Designing a minibinder against NADP-reducing hydrogenase subunit HndA

The target, HndA from Planctomycetota: MAERILTDKMIEEIRAFIPRYPSKQAVTVPALHIVNEHLRCVPRQAVVEIAQILELHPSQVQDTLTFYGYFKQDAPGGKCRVWVCRSIACALRGADELLEHLEHKLHVKAGETTPDGRISLEYAECLGACEHAPCILANDDLHQSVSPEQAEQLVASVK

The starting binder: GRRELRRLLRMARRAASEEEIERAENGDDSFFNRFIRFVRRVARRSSYARFYFEFERRFKRLKRNGDYEKIRRDLELFDDFLMYRLARDQ

Modelled complex:
């Protein structure tokens, strides 16, 4: 028997969106974002519980979650999720070396989160700022023309 | 802001229209390109930047592959997200 993951507060927030949408299925995206904001991931049990609230099959919720690739499922993301752009322009200007530098500094590989839960290190295909390569995205903050030293300072500032 | 999100919602709905899907299927994807450039502009200045960049990347891939049924599905989910953003900012 799986433990319930959604708190009463999360359920209340999800249900508050139901009357604002033309169908309960349309509330799936808000529901995923609400859970992710509280937990920094959307565990499989949360998918089941969202589906129960919205009267959907769990596969419908899972398909929406998988569609964007934004949400983690198996473990919370770090307090700061850091994506290094790997577009062709960024690769030509040292993005792979920048990523390797951060991997060494943080003692993790791309796709992993530091053991203290501060930093998740990832690749991104394109961050939309190729003329200012190399770029990294720290949560919602886009950083352009990033040196290894600047990247180190950025990750060191995360508590 | 809210003005940019409302414009983005209108553009997403136009992109999902039968007219624009048919135009893109027939090789005229100029509106899709304008739409995606605006998504990118919003992403650079906004919360949920990663979500917008993922949407853009997937949209461009689906367009390249001619998967317009999946594009329509993606635009519906994006509409849901934008409505969430607008409701959240009240």
């Amino acid at each position: 028997m799986a433990e319930r993951i959604l708190t009463d507060k999360m359920i209340e927030e999800i249900r508050a969106f139901i009357p604002r949408y033309p169908s309960k299925q349309a509330v799936t995206v808000p529901a995923l974002h609400i859970v992710n904001e509280h937990l920094r991931c959307v565990p499989r049990q949360a998918v089941v519980e969202i589906a129960q609230i919205l009267e959907l099959h769990p596969s419908q919720v899972q398909d929406t979650l998988t569609f964007y690739g934004y949400f983690k499922q198996d473990a919370p993301g770090g307090k700061c999720r850091v994506w290094v752009c790997r577009s062709i322009a960024c690769a030509l200007r040292g993005a792979d070396e920048l990523l390797e530098h951060l991997e060494h500094k943080l003692h993790v590989k791309a796709g992993e989160t530091t053991p203290d839960g501060r930093i998740s290190l990832e690749y991104a295909e394109c961050l939309g700022a190729c003329e200012h390569a190399p770029c990294i995205l720290a949560n919602d903050d886009l950083h352009q023309s990033v040196s290894p030293e600047q990247a180190e300072q950025l990750v060191a500032s995360v508590k | 802001g809210r003005r940019e999100l409302r414009r983005l919602l209108r553009m997403a709905r136009r992109a999902a229209s039968e007219e624009e899907i048919e135009r893109a299927e027939n090789g005229d994807d100029s509106f899709f390109n304008r739409f995606i450039r605006f998504v990118r502009r919003v992403a650079r200045r906004s919360s949920y930047a990663r979500f917008y960049f993922e949407f853009e990347r997937r949209f461009k891939r689906l367009k390249r592959n001619g998967d317009y049924e999946k594009i329509r599905r993606d635009l519906e989910l994006f509409d849901d997200f934008l409505m969430y953003r607008l409701a959240r900012d009240q």

What each sequence change does is inferred by computation, so structures and outcomes alike are predicted, not measured.

Mutant 1. Problem: The binder's Arg58 lies against target Phe67 and hydrogen-bonds to its backbone, while the binder's Asp80 touches target Tyr21, Ala26 and Val29. Is predicted binding lost with Arg58→Tyr and Asp80→Glu together? Solution: Yes, it declines sharply, and no reliable complex emerges. One substitution removes a positive charge and the other lengthens an acid, but this mutant cannot separate their effects.

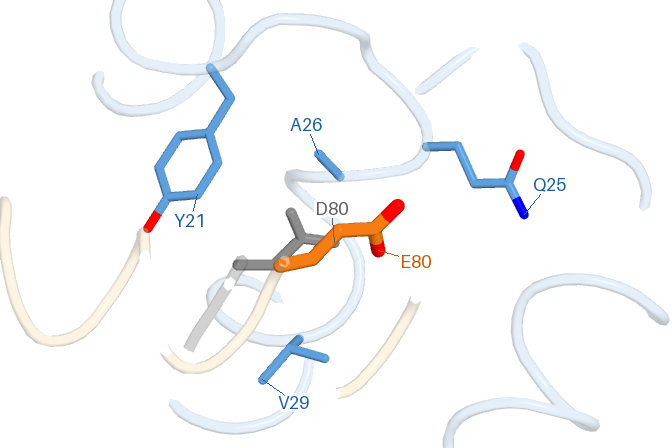
Asp80→Glu near target Tyr21, Ala26 and Val29, with the old side chain gray, the new one orange and target residues blue. Here and below, any dashes link polar atoms that lie close in one sampled model; the description keeps to bonds found in a majority of the models.

Mutant 2. Problem: Which direction does predicted binding move with Arg58→Tyr alone, replacing the binder's arginine beside target Phe67? Solution: Steeply downward, again without a dependable bound structure. This substitution is damaging by itself, perhaps because a rigid ring cannot follow the path of a flexible arginine. The starting binder stays.

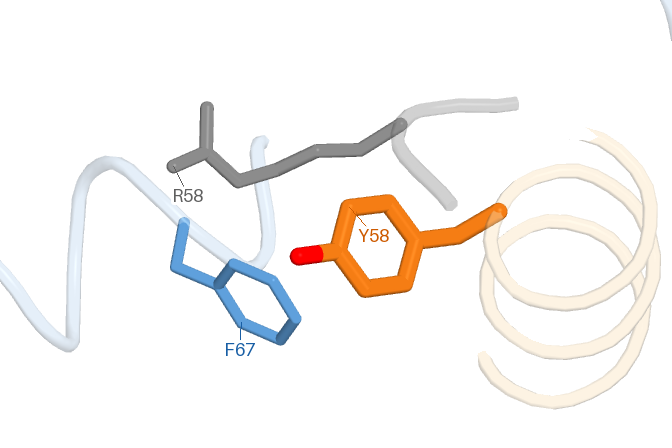
Arg58→Tyr beside target Phe67.

Mutant 3. Problem: The binder's Gly66 is in a loop with no lasting target contact. Its Tyr84, in helix 5, rests against target Phe17, Pro30 and His33, hydrogen-bonding to Glu37 and, through its backbone, to Tyr21. Assume Gly66→Arg and Tyr84→Phe are introduced. Is binding predicted to drop? Solution: No, it is predicted to rise greatly. Phe84 gives up the Glu37 bond, keeps the other contacts and adds target Ile34, while Arg66 forms no stable contact. This largely nonpolar patch may prefer a ring without a hydroxyl, though neither substitution can be credited alone. Both are carried forward.

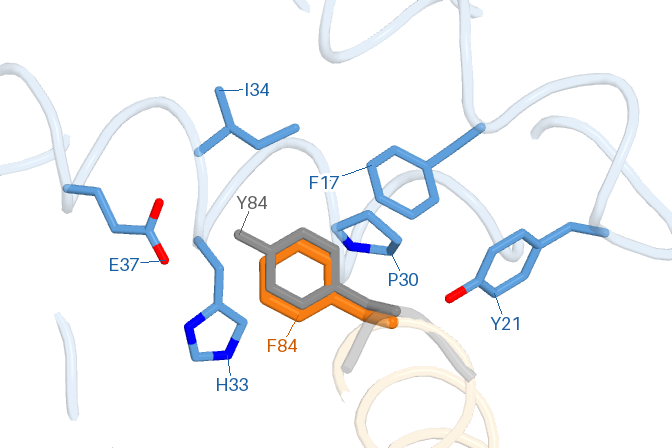
Tyr84→Phe among target Phe17, Tyr21, Pro30, His33, Ile34 and Glu37.

Mutant 4. Problem: In the best design so far, the binder's Arg57 in helix 4 only grazes target Ala124 and Glu125. Is predicted binding impaired by Arg57→Ser? Solution: Not at all; it is enhanced. Ser57 just brushes Glu125, but the binder's Glu54 now touches target Tyr68 and hydrogen-bonds to the Gly69 backbone. Removing a long, positive neighbor may free Glu54 to engage the target. Ser57 is kept.

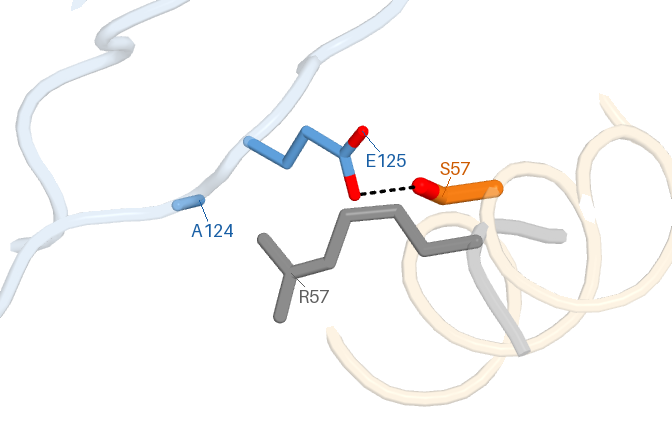
Arg57→Ser near target Ala124 and Glu125.

Mutant 5. Problem: The binder's Asp74, in helix 5, touches target Phe67. Might Asp74→Ala make for a weaker binder in the prediction? Solution: Not weaker, just about equivalent. Ala74 still touches Phe67, so this contact seems not to need a charge. The binder's Glu54 loses its backbone bonds to the target with no evident cost, a caution against reading too much into single contacts. Asp74 stays.

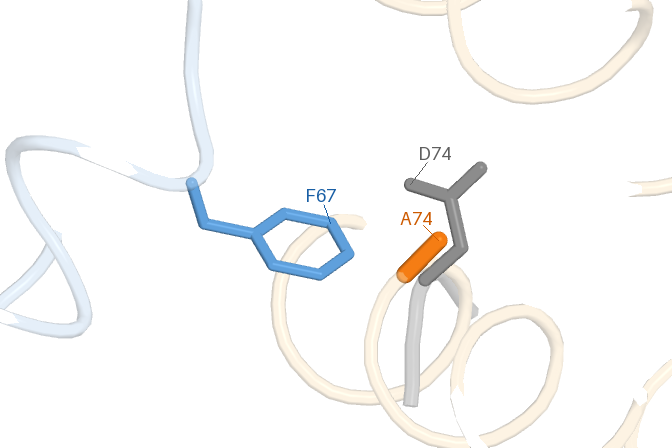
Asp74→Ala beside target Phe67.

Mutant 6. Problem: The binder's Leu77 nestles among target Val29, Thr64, Phe67 and Tyr68, and its Phe84 covers the patch around target Phe17 and Pro30. Is predicted binding lost with Leu77→Phe and Phe84→Pro? Solution: Yes, it declines severely, leaving no credible complex. Phenylalanine may crowd the leucine's site, and proline both removes an aromatic ring and tends to break helices. Either could be responsible, and neither is kept.

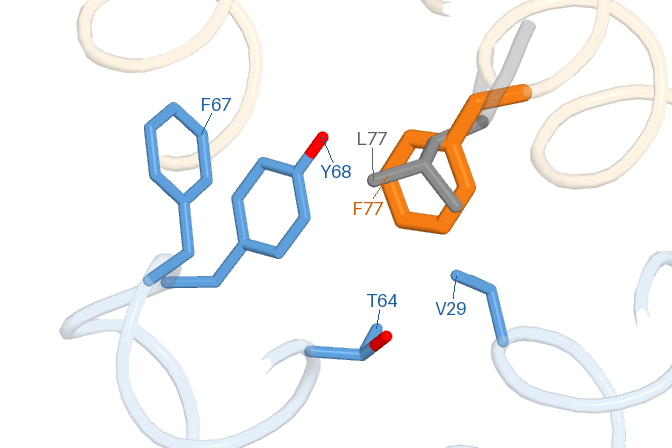
Leu77→Phe among target Val29, Thr64, Phe67 and Tyr68.

Mutant 7. Problem: The binder's Glu54 lies against target Tyr68 and Gly69 and hydrogen-bonds to the backbone of Gly69 and Tyr70. Which direction does predicted binding move with Glu54→Asn? Solution: Far downward. Asn54 bonds to the Tyr68 backbone instead. A shorter, neutral side chain probably cannot match the way glutamate reaches into this target loop, so Glu54 remains.

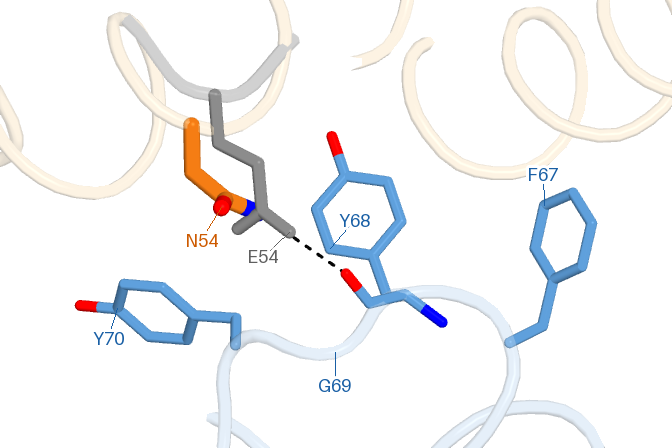
Glu54→Asn beside target Phe67, Tyr68, Gly69 and Tyr70.

Mutant 8. Problem: The binder's Arg58 now rests on target Phe67 and Tyr68. Assume Arg58→Phe is introduced. Is binding predicted to drop? Solution: Yes, it is predicted to drop heavily, and the binder finds no convincing placement. With tyrosine and phenylalanine both faring badly, the cause is probably the stiff ring or the missing charge. Aromatic neighbors do not guarantee a good site for another aromatic, and Arg58 stays.

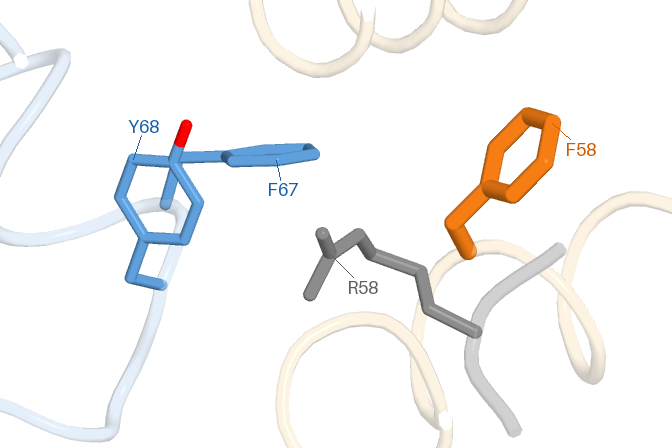
Arg58→Phe beside target Phe67 and Tyr68.

Mutant 9. Problem: The binder's Phe51, in helix 4, sits among target His33, Tyr68 and Tyr70. Is predicted binding impaired by Phe51→Tyr? Solution: Not at all; it is enhanced. Tyr51 keeps those contacts, reaches target Phe71 and hydrogen-bonds to Tyr68. The added hydroxyl apparently finds a partner without disturbing the ring's fit. This becomes the best design so far.

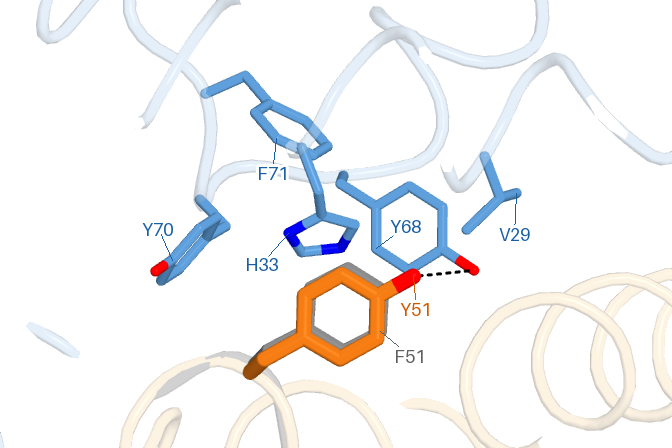
Phe51→Tyr among target Val29, His33, Tyr68, Tyr70 and Phe71.

Mutant 10. Problem: The binder's Tyr51 now occupies that aromatic pocket, bonded to target Tyr68. Would Tyr51→Arg give a weaker predicted binder? Solution: Yes, a much weaker one. Arg51 retains only a contact with Tyr68, and the binder's Glu54 loses part of its hold on the neighboring target loop. A slender, charged chain likely fills the pocket poorly, so Tyr51 stays.

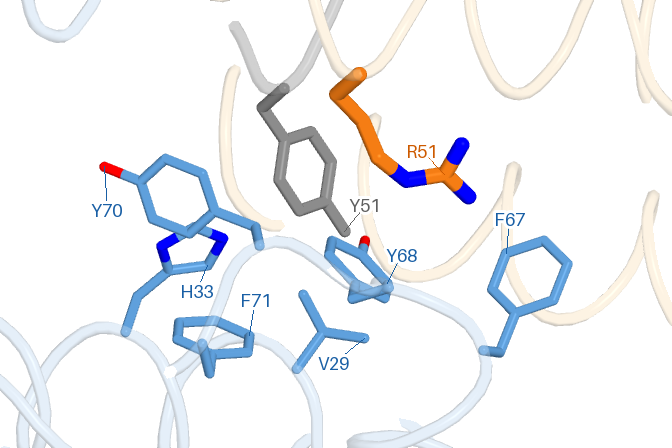
Tyr51→Arg among target Val29, His33, Phe67, Tyr68, Tyr70 and Phe71.

Mutant 11. Problem: The binder's Phe53, also in helix 4, leans on target Leu127. Is predicted binding lost with Phe53→Ser? Solution: Yes, it declines. Ser53 only skims target Cys126, Leu127 and Leu137, and the binder's Arg44 and Tyr48 lose hydrogen bonds to target Gly128 and Asp140. The ring probably covers the nonpolar leucine and steadies this side of the interface. Phe53 is retained.

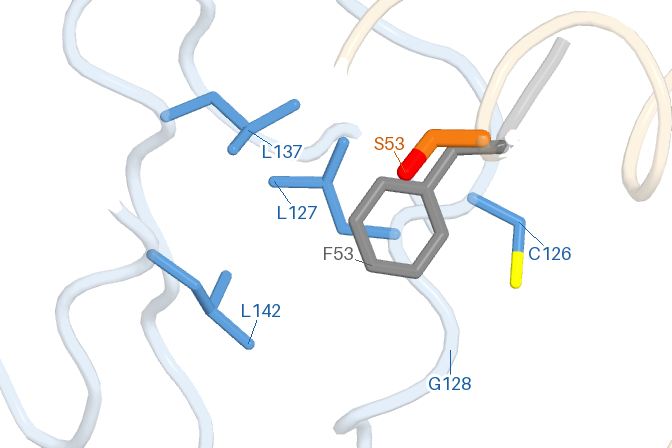
Phe53→Ser near target Cys126, Leu127, Gly128, Leu137 and Leu142.

Mutant 12. Problem: The binder's Arg50 runs along target Tyr70, Trp83, Ala124 and Leu137 and forms a salt bridge with Glu125. Which direction does predicted binding move with Arg50→Glu? Solution: Downward. Glu50 touches only Trp83 and Leu137. Reversing the charge removes the salt bridge and puts an acid near an acid, which plausibly adds to the cost of a shorter side chain. Arg50 stays.

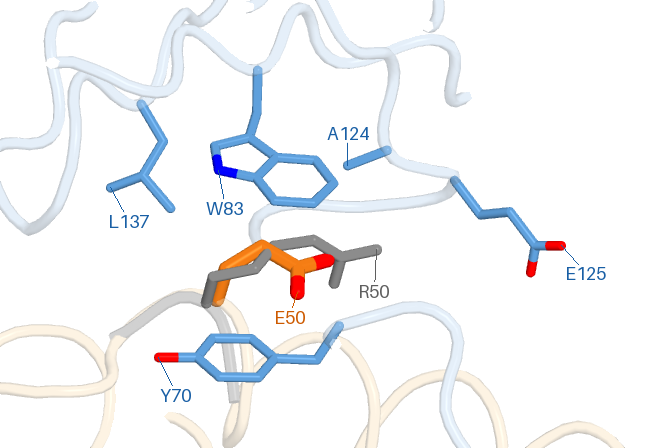
Arg50→Glu among target Tyr70, Trp83, Ala124, Glu125 and Leu137.

Mutant 13. Problem: The binder's Phe84 contacts target Phe17, Pro30, His33 and Ile34. Assume Phe84→Trp is introduced. Is binding predicted to drop? Solution: Yes, it is predicted to drop. Trp84 trades Ile34 for contact with target Glu37, and the binder's Arg88 comes away from Phe17. The double ring seems too large to settle as phenylalanine does, and it is not adopted.

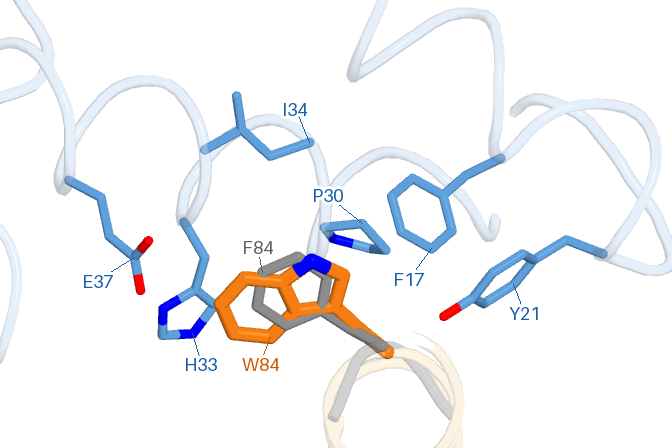
Phe84→Trp among target Phe17, Tyr21, Pro30, His33, Ile34 and Glu37.

Mutant 14. Problem: The binder's Glu54 still bonds to the backbone of target Gly69 and Tyr70, now with Tyr51 one helical turn away. Is predicted binding impaired by Glu54→Asn in this setting? Solution: Yes, greatly impaired, and this time no trustworthy complex forms. Tyr51 evidently does not make up for losing glutamate's reach or charge. Glu54 stays.

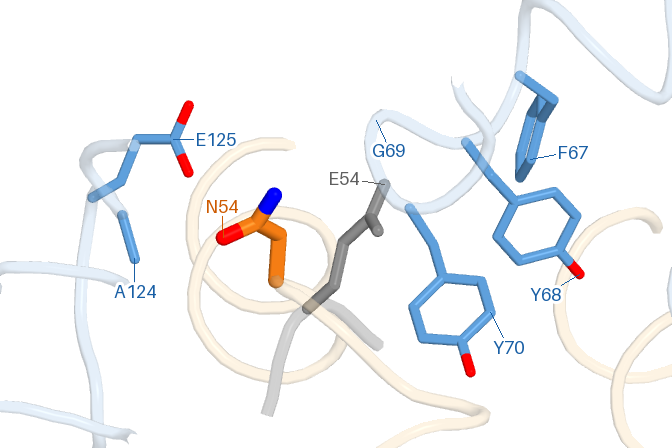
Glu54→Asn, overlaid on the earlier design's pose, near target Phe67, Tyr68, Gly69, Tyr70, Ala124 and Glu125.

Mutant 15. Problem: The binder's Arg40, in helix 3, touches target Gly128. Its Asp80 meets target Ala26 and Val29 and makes a backbone hydrogen bond to Tyr21. Might Arg40→His with Asp80→Met weaken predicted binding? Solution: Yes, by a wide margin, with no well-defined complex to inspect. Each substitution replaces a charged residue with a mostly or wholly neutral one, but their shares of the loss are unknown. Both are discarded.

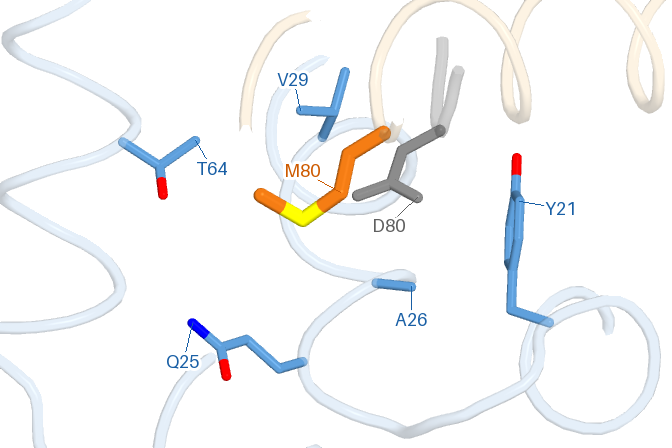
Asp80→Met near target Tyr21, Gln25, Ala26, Val29 and Thr64.

Mutant 16. Problem: The binder's Arg58 lies on target Phe67 and Tyr68, and its Phe84 reaches target Ile34. Is predicted binding lost with Arg58→Gln and Phe84→Tyr? Solution: Yes, it declines. Gln58 touches Phe67 and bonds to its backbone but leaves Tyr68, while Tyr84 regains the bond to target Glu37 and leaves Ile34. The new hydrogen bonds may not repay the lost packing, though the two effects cannot be separated. Neither substitution is kept.

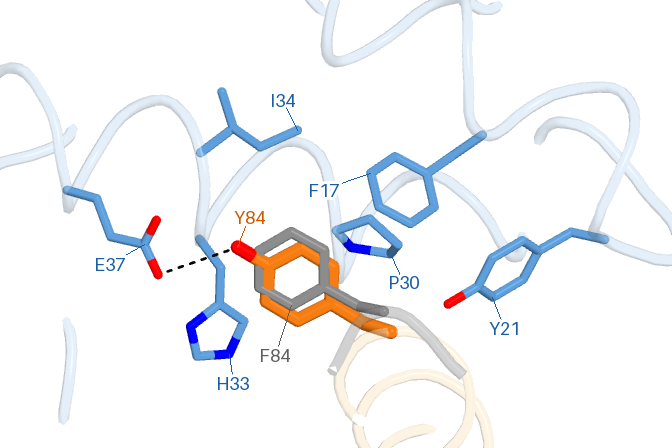
Phe84→Tyr among target Phe17, Tyr21, Pro30, His33, Ile34 and Glu37.

Mutant 17. Problem: The binder's Arg88, in helix 5, touches target Phe17 and forms a salt bridge with Glu37. Which direction does predicted binding move with Arg88→Tyr? Solution: Sharply downward. Tyr88 keeps Phe17 and hydrogen-bonds to target Glu13, but the salt bridge is gone, as is the bond from the binder's Tyr51 to target Tyr68. A neutral hydrogen bond is probably a poor exchange for the charge pair. Arg88 remains.

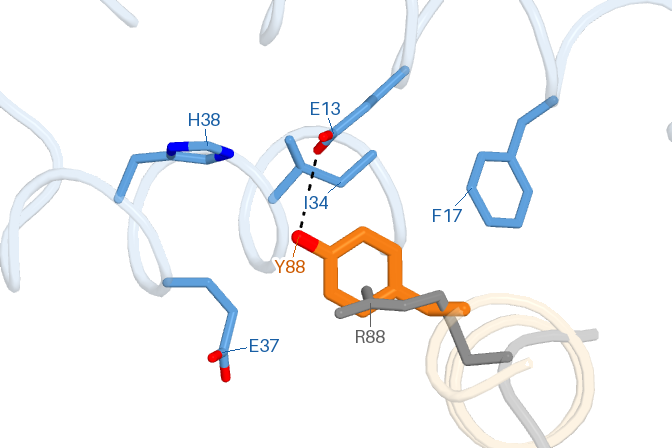
Arg88→Tyr near target Glu13, Phe17, Ile34, Glu37 and His38.

Mutant 18. Problem: The binder's Glu54 touches target Tyr68 and Gly69 and bonds to the backbone of Gly69 and Tyr70. Assume Glu54→Thr is introduced. Is binding predicted to drop? Solution: Yes, it is predicted to drop a long way. Thr54 merely touches Tyr68, and the binder's Ala49 and Leu77 lose contact with target Leu137 and Val29, respectively. Like asparagine, threonine is short and uncharged, which likely leaves the loop poorly held. Glu54 stays.

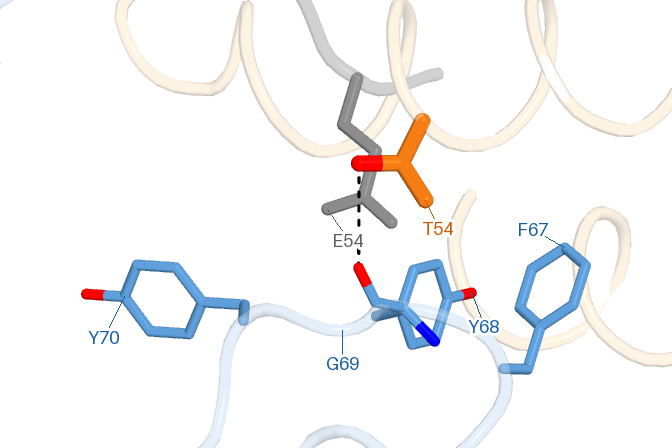
Glu54→Thr beside target Phe67, Tyr68, Gly69 and Tyr70.

The best design overall is mutant 9, which carries Phe51→Tyr, Arg57→Ser, Gly66→Arg and Tyr84→Phe and is predicted to bind far better than the starting binder.

Its sequence: GRRELRRLLRMARRAASEEEIERAENGDDSFFNRFIRFVRRVARRSSYARYYFEFESRFKRLKRNRDYEKIRRDLELFDDFLMFRLARDQ

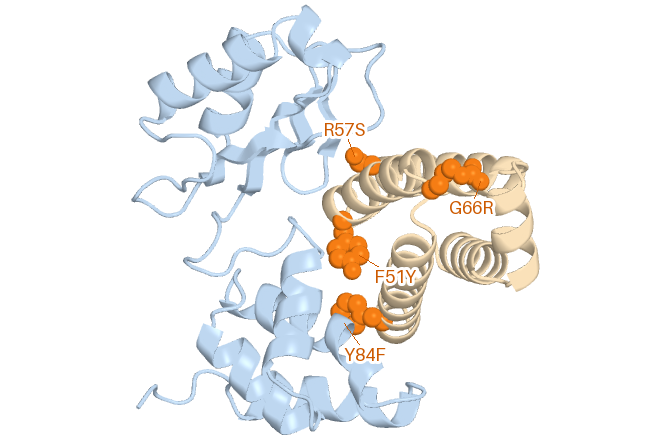
The whole final complex, with the target pale blue, the binder pale orange and the side chains that differ from the start as orange spheres.

Against HndA, the predictions favor an interface carried mainly by binder helices 4 and 5, with rings matched to their sites. Tyrosine suits binder position 51, where it can hydrogen-bond within the pocket formed by target His33, Tyr68, Tyr70 and Phe71. Phenylalanine suits position 53, over target Leu127, and position 84, against target Phe17, Pro30 and Ile34, although its advantage over tyrosine at 84 is seen only alongside other changes.

They also favor long, charged binder side chains: Arg50 paired with target Glu125, Arg88 paired with target Glu37, Glu54 reaching the target backbone at Gly69 and Tyr70, and Arg58 lying over target Phe67 and Tyr68. Binder position 57 does better with a small serine than with arginine, and position 74 tolerates alanine. The binder's Arg40, Leu77 and Asp80 contact the target but are changed only in double mutants, so their individual needs remain open.

The predictions argue against aromatic rings at binder position 58, short neutral residues at 54, an acid at 50, arginine at 51, serine at 53, tryptophan at 84 and tyrosine at 88.